# Designing a nanobody against a HicB family antitoxin

The target is a bacterial type II toxin-antitoxin system HicB family antitoxin.

Target sequence: MSEYPFELHSLSEEDGGGYLITFPDFSECISDGETPEEAIRNGMDALRETIAALESTGFSVPKPGIA

Starting nanobody, numbered sequentially like the target: QVQLQESGGGLVMTGGSLRLSCAVSGRNLLSTLIAWFRQAPGKEREFVSGMLVGDESTYSADSVKDRFTISRDKTKNTVYLQMNSLKPEDTAVYYCAARRSAILLLLRDPDAYDYWGQGTQVTVSS

Predicted complex (target, then binder):
């Protein structure tokens, strides 16, 4: 299984706090958590769902761009 | 938990306008996929308009894209559906729905949404 890079950003109190995780190779795969560990866990779940959706619809899965 | 509360429904004449509001309580919205769905009696829920809140990208069903606009007020954690040029076929219960992880491929699929409001009735008369 290829490893995809992710970006983790802390959020201000005005943005609701916690951490946002995004995957640069997928423009529409975003998740969050209250801790960095939770955000990464939730992000990996969202990534898995995104890949499954791409495969089930016959679209190609992007290759890791920066890993 | 995310909680959603719709408001702004009502009776309006053909050609009129309404603005629906979806107040979102809970965690941050930046990772959230929010969409409006509608359901007329005897029909399945259908996608109306949705937003990837984090990058503010918006999408609408072809049947409404020239008349309905989805938007967000960041300071109030509220998502709006501006409905213009309303037609009798727009009559339905309108639902606000949210998915915690934003996955665009799932935007139009009501089964992908985890949180739903109670709905607000929109009735468009001749």
């Amino acid at each position: 299984m290829s490893e995809y890079p992710f970006e983790l950003h802390s959020l201000s109190e005005e943005d609701g706090g916690g951490y946002l995780i995004t995957f640069p190779d997928f423009s529409e795969c975003i998740s969050d958590g209250e801790t960095p560990e939770e955000a990464i866990r939730n992000g990996m779940d969202a990534l898995r769902e995104t890949i499954a959706a791409l495969e089930s619809t016959g679209f190609s899965v992007p290759k890791p761009g920066i890993a | 938990q995310v909680q959603l509360q719709e408001s702004g429904g009502g009776l309006v004449m053909t050609g009129g306008s309404l603005r629906l509001s979806c107040a979102v309580s809970g965690r941050n919205l930046l990772s959230t996929l929010i969409a409006w769905f509608r359901q007329a009696p005897g029909k399945e829920r259908e996608f109306v308009s949705g937003m990837l809140v984090g990058d503010e990208s918006t999408y609408s069903a072809d049947s409404v894209k020239d008349r309905f606009t989805i938007s967000r007020d960041k300071t109030k954690n509220t998502v709006y559906l501006q409905m213009n040029s309303l037609k009798p076929e727009d009559t339905a219960v309108y639902y606000c729905a949210a998915r915690r992880s934003a996955i665009l491929l799932l935007l139009r699929d009501p089964d992908a949404y985890d949180y739903w409001g109670q709905g607000t009735q929109v009735t468009v008369s001749s």

All structures and outcomes here are computed predictions, untested by experiment.

## Alanine 102 to glycine

Problem: Does binding go down after changing the binder's alanine 102 to glycine?

Solution: No, predicted binding stays level. This CDR3 residue loses its methyl group, but neither version has a reliable placement on the target, so contacts cannot be compared. The starting design stays.

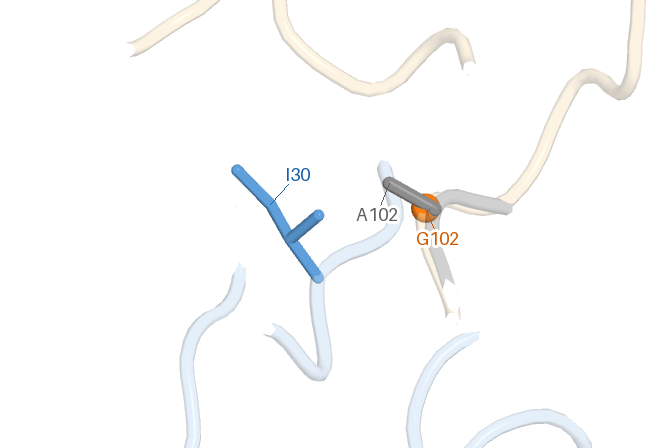
Alanine 102 to glycine near target Ile30, with the old side chain gray, the new one orange and target residues blue. Only one of the repeated predictions is pictured each time, with dashes for its possible hydrogen bonds; only those that persist from model to model count as bonds in the text.

## Isoleucine 103 to glycine

Problem: Would isoleucine 103 to glycine be a step backward?

Solution: Yes, modelled binding worsens, and the mutant is dropped. CDR3 loses a hydrophobic side chain and probably gains flexibility, though no dependable structure shows the cause.

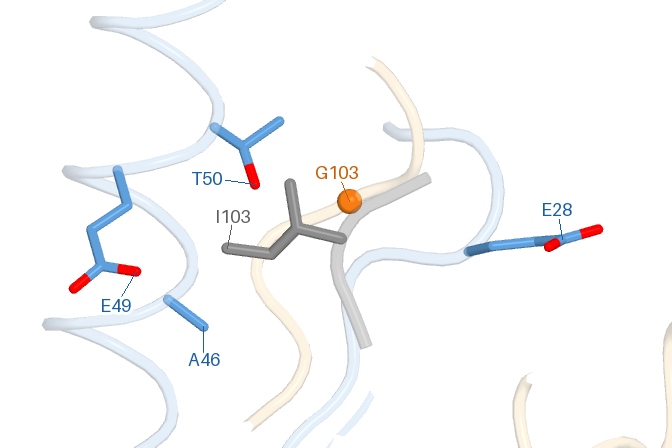
Isoleucine 103 to glycine near target Ala46, Glu49 and Thr50.

## Aspartate 55 to methionine, arginine 99 to asparagine, alanine 102 to isoleucine

Problem: Is this triple mutant a poorer binder than the starting design?

Solution: Yes, it is predicted to be poorer and is discarded. It removes one charge each from CDR2 and CDR3 and enlarges residue 102. With its placement uncertain, no single substitution can be blamed.

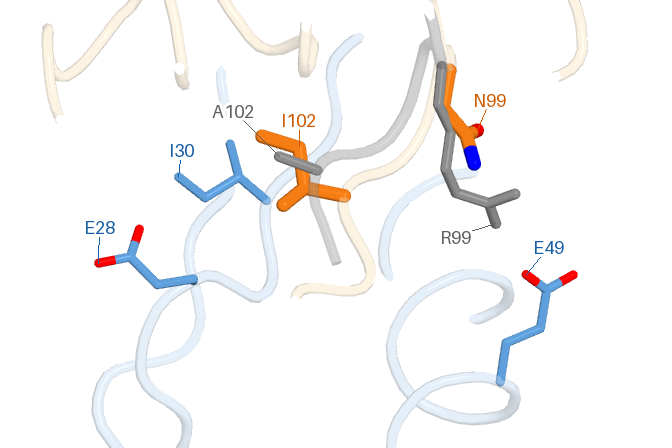
Alanine 102 to isoleucine and arginine 99 to asparagine, with target Glu28, Ile30 and Glu49.

## Glycine 54 to tyrosine

Problem: Does glycine 54 to tyrosine hurt or help?

Solution: It helps predicted binding, giving the best design so far. The previously unsettled nanobody now docks convincingly, with this CDR2 ring against target Leu20 and Ile30. Covering that hydrophobic patch probably provides an anchor that glycine cannot.

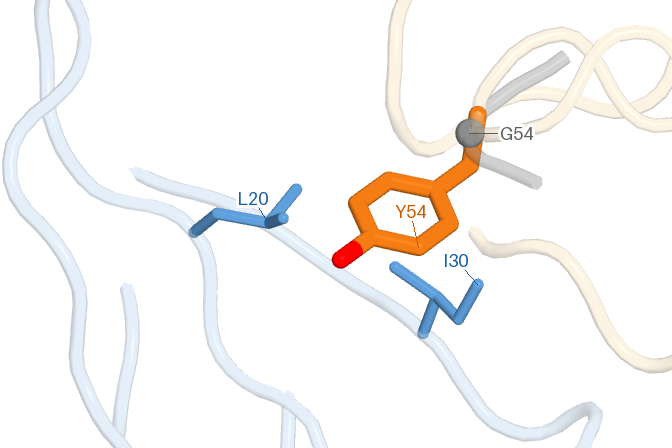
Glycine 54 to tyrosine beside target Leu20 and Ile30.

## Leucine 30 to arginine

Problem: Is leucine 30 to arginine a gain, a loss or neutral?

Solution: Neutral in the model, so leucine stays. In CDR1, leucine rests on target Asp15, whereas arginine forms salt bridges with target Asp32 and Glu34 and a hydrogen bond to the Gly17 backbone. Binder Arg27 stops packing against target Glu34, which may offset these additions.

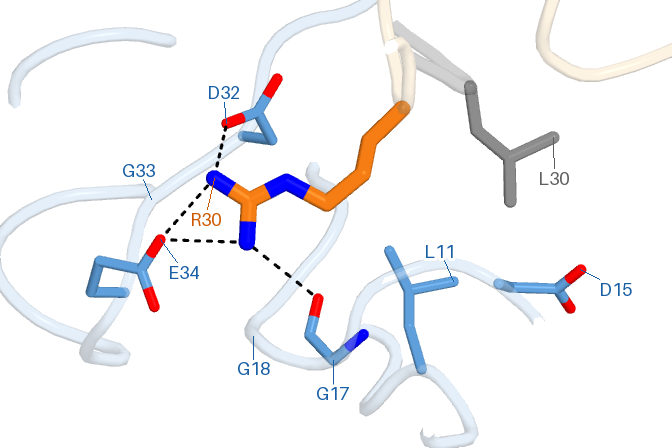
Leucine 30 to arginine among target Asp15, Gly17, Asp32 and Glu34.

## Leucine 30 to glutamate, arginine 100 to alanine, leucine 104 to isoleucine

Problem: Does binding fall after these three substitutions?

Solution: Yes, computed binding falls, and none is kept. The nanobody no longer docks reliably. Leu30 had touched target Asp15, Arg100 had grazed Asp32, Glu38 and Asn42, and Leu104 had held Glu28. A more negative binder may suit this acidic surface poorly, but the effects cannot be separated.

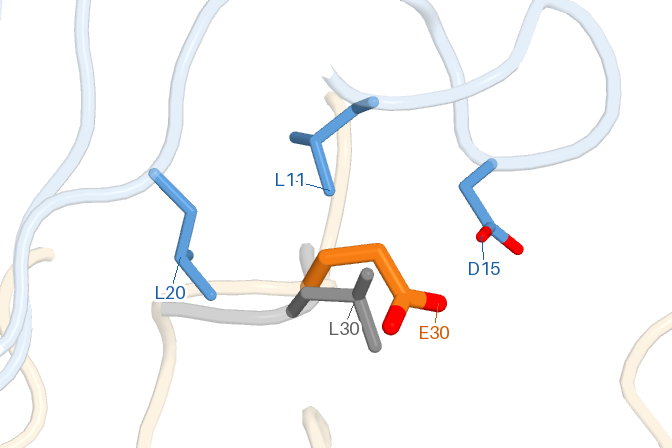
Leucine 30 to glutamate near target Leu11, Asp15 and Leu20.

## Arginine 100 to glutamine, alanine 102 to glycine, leucine 104 to phenylalanine

Problem: Would these CDR3 substitutions set the binder back?

Solution: No, the prediction is more like standing still, and they are not adopted. Gln100 only brushes target Asp32. Binder residues 102 and 104 keep their backbone hydrogen bonds to target Ile30 and Glu28, which may explain why these side chains are tolerated.

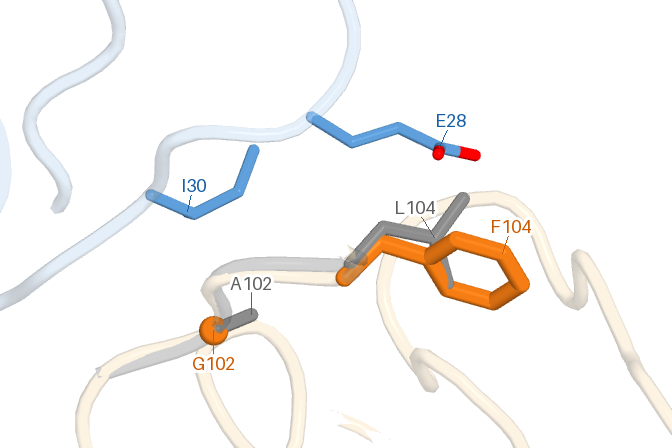
Alanine 102 to glycine and leucine 104 to phenylalanine, with target Glu28 and Ile30.

## Alanine 102 to methionine

Problem: Does alanine 102 to methionine make a poorer binder than the best design so far?

Solution: No, it is predicted to be equivalent, so alanine stays. Methionine keeps the backbone bond and adds packing against target Glu28 and Ile30. Binder Arg27 and Leu30 lose packing contacts, perhaps cancelling any benefit.

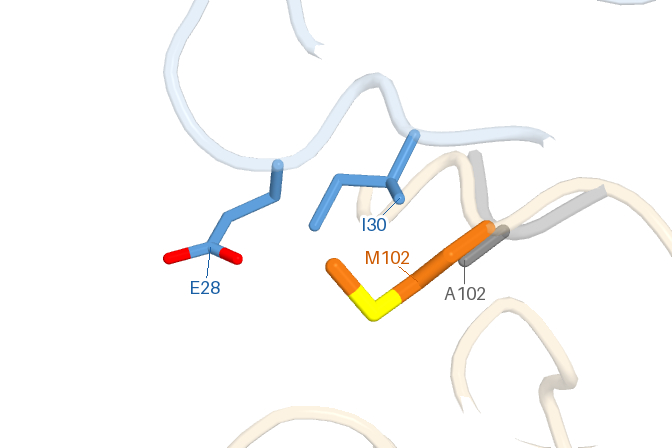
Alanine 102 to methionine beside target Glu28 and Ile30.

## Arginine 27 to histidine, isoleucine 103 to histidine, leucine 104 to lysine

Problem: Does this combination hurt or help?

Solution: It hurts modelled binding and is dropped. Previously, Arg27 in CDR1 formed a salt bridge with target Glu34, Ile103 lay on the target helix at Ala46, Glu49 and Thr50, and Leu104 met target Glu28. The mutant has no trustworthy placement, and disturbing any of these contacts could be responsible.

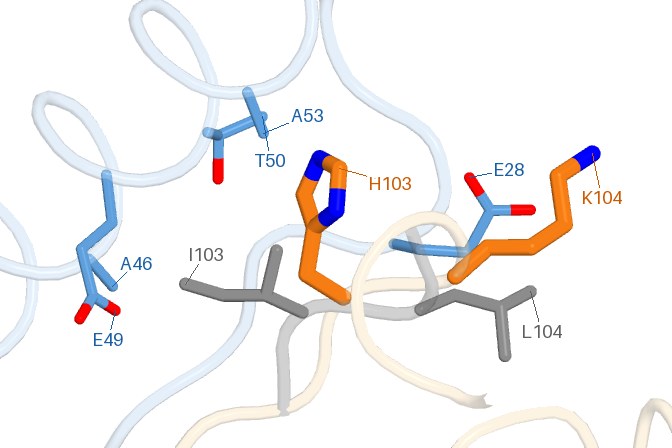
Isoleucine 103 to histidine and leucine 104 to lysine, with target Glu28, Ala46, Glu49 and Thr50.

## Leucine 52 to isoleucine

Problem: Does leucine 52 to isoleucine count as gain, loss or neutral?

Solution: A predicted gain, and it is carried forward. This CDR2 residue keeps touching target Glu28 but leaves Ile30, against which binder Ala102 now packs. The different branching may let the loops settle better, though the contacts explain little.

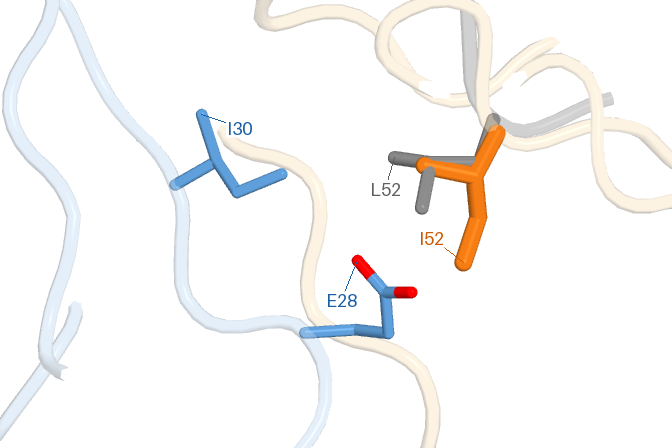
Leucine 52 to isoleucine beside target Glu28 and Ile30.

## Isoleucine 103 to tyrosine

Problem: Does binding go down with isoleucine 103 to tyrosine?

Solution: Yes, predicted binding drops sharply, so isoleucine stays. Isoleucine fits against target Ala46, Glu49 and Thr50, while the mutant finds no convincing docking position. The ring is probably too bulky for this spot on the helix.

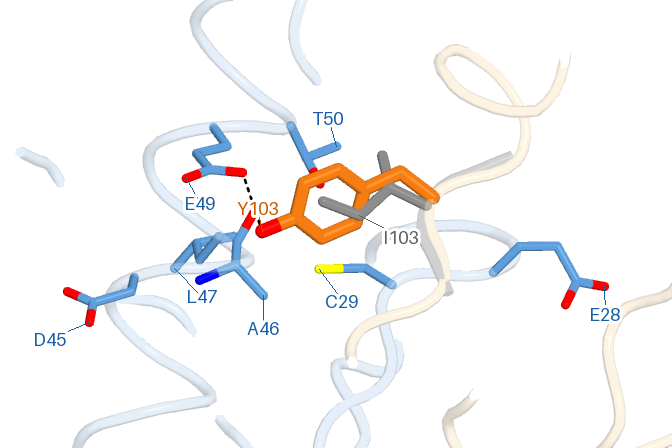
Isoleucine 103 to tyrosine among target Cys29, Ala46, Glu49 and Thr50.

## Leucine 30 to lysine, arginine 99 to lysine, serine 101 to histidine

Problem: Would this mutant be a step backward?

Solution: No, it is a predicted step forward and becomes the best design so far. Lys30 leaves target Asp15 for a salt bridge with Glu34 and hydrogen bonds to the Gly16 and Gly17 backbones. Lys99 preserves the salt bridge to target Glu49. His101 keeps serine's hydrogen bond to target Ser31, adds one to Asp45 and nestles against Asn42 and Ala46. Since arginine at 30 was neutral with similar contacts, His101 is a plausible contributor, but it is not tested alone.

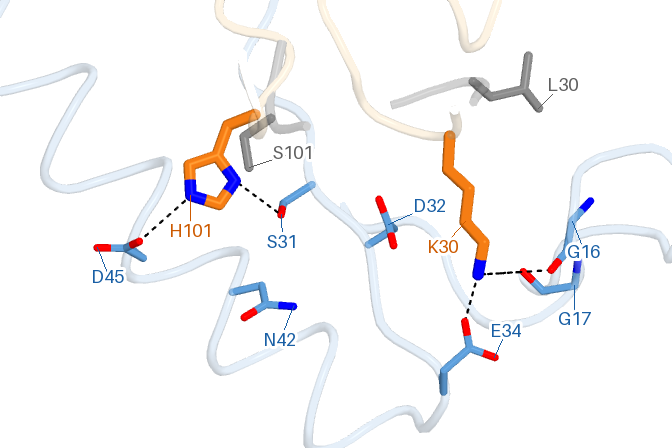
Leucine 30 to lysine and serine 101 to histidine, with target Gly16, Ser31, Glu34 and Asp45.

## Isoleucine 52 to arginine, alanine 102 to glycine, alanine 112 to tyrosine

Problem: Is this mutant a poorer binder than the best design so far?

Solution: Yes, far poorer in the model, and it is discarded. Residue 52 shifts from target Glu28 to Ile30, and Gly102 retains its backbone bond. In CDR3, Tyr112 skims target Ser56, where alanine had no lasting contact. These modest changes do not explain so large a loss.

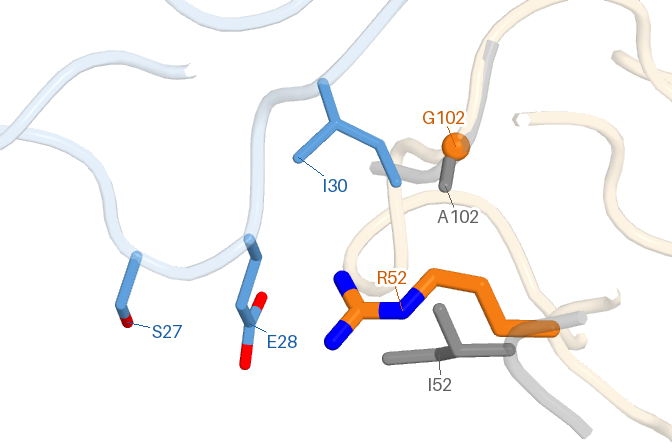
Alanine 102 to glycine and isoleucine 52 to arginine, with target Ser27, Glu28 and Ile30.

## Isoleucine 52 to arginine, arginine 100 to lysine, alanine 102 to glycine

Problem: Do these substitutions hurt or help?

Solution: Neither, by prediction, so they are not kept. Arg52 and Gly102 behave as before, and residue 100 has no lasting contact in either form. This points to Tyr112 as the previous mutant's likely liability, although position 100 also differs.

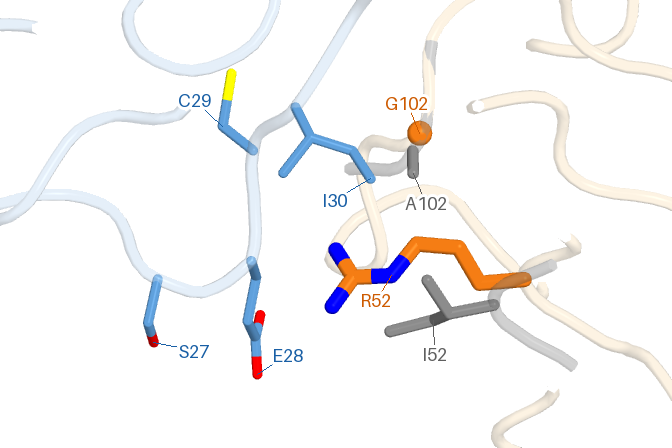
Alanine 102 to glycine and isoleucine 52 to arginine, near target Glu28, Cys29 and Ile30.

## Isoleucine 52 to arginine, aspartate 55 to glutamate, alanine 102 to glycine

Problem: Is this set a gain, a loss or neutral?

Solution: A computed gain, and all three are carried forward. Arg52 lies against target Ile30 and now hydrogen-bonds to the Glu28 backbone, while Gly102 keeps its bond. Asp55 had sat near the like-charged target Glu28; Glu55 makes no lasting contact, and the backbone of binder Leu105 gains a bond to Glu28. Relieved repulsion is unlikely to be the whole reason, because the previous two mutants also lose that close approach.

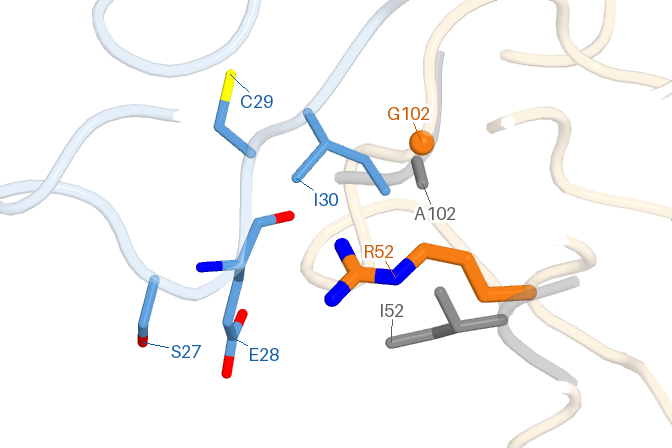
Alanine 102 to glycine and isoleucine 52 to arginine, beside target Ser27 through Ile30.

## Arginine 100 to lysine

Problem: Does binding decline after arginine 100 to lysine?

Solution: No, it is expected to stay level, and arginine remains. A salt bridge with target Asp45 gives way to a hydrogen bond with Asn42, and binder Leu105 loses its bond to target Glu28. Neither lost contact seems essential.

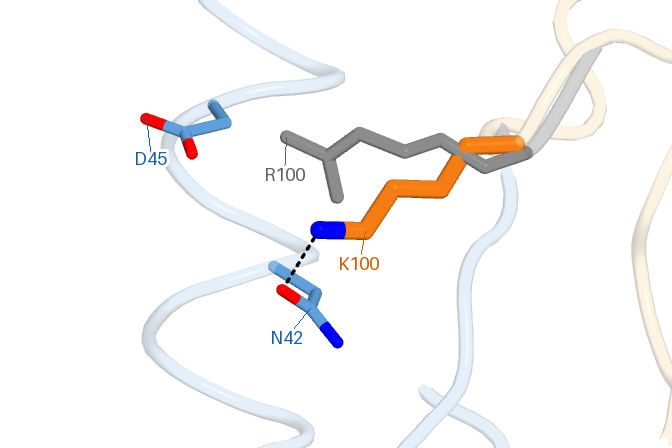
Arginine 100 to lysine near target Asn42 and Asp45.

## What this target wants from a binder

The best design overall comes from the mutant introducing Arg52, Glu55 and Gly102, and it also carries Lys30, Tyr54, Lys99 and His101. It is predicted to bind far better than the start, with a confidently modelled interface.

Final sequence: QVQLQESGGGLVMTGGSLRLSCAVSGRNLKSTLIAWFRQAPGKEREFVSGMRVYEESTYSADSVKDRFTISRDKTKNTVYLQMNSLKPEDTAVYYCAAKRHGILLLLRDPDAYDYWGQGTQVTVSS

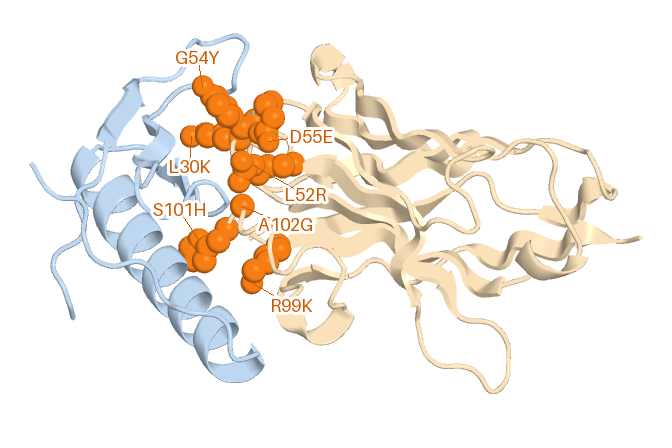
The final complex, with the target pale blue, the binder pale orange and side chains that differ from the start as orange spheres.

The predictions favor an aromatic anchor at binder position 54, over target Leu20 and Ile30, and isoleucine at 103 against the target helix, with binder Leu105 and Leu106 extending that contact. Positions 102 and 104 pair with the target backbone and accept some variety of side chain.

Around this core, the models favor positive or hydrogen-bonding residues facing the acidic surface: Lys30 at target Glu34, Arg52 at the Glu28 backbone, Lys99 at Glu49 and His101 by Ser31 and Asp45. Extra contacts alone do not guarantee a predicted gain.

The predictions argue against glycine or tyrosine at 103. Less certainly, because they come only in combined mutants, they also disfavor tyrosine at 112, glutamate at 30 and polar replacements at 103 and 104.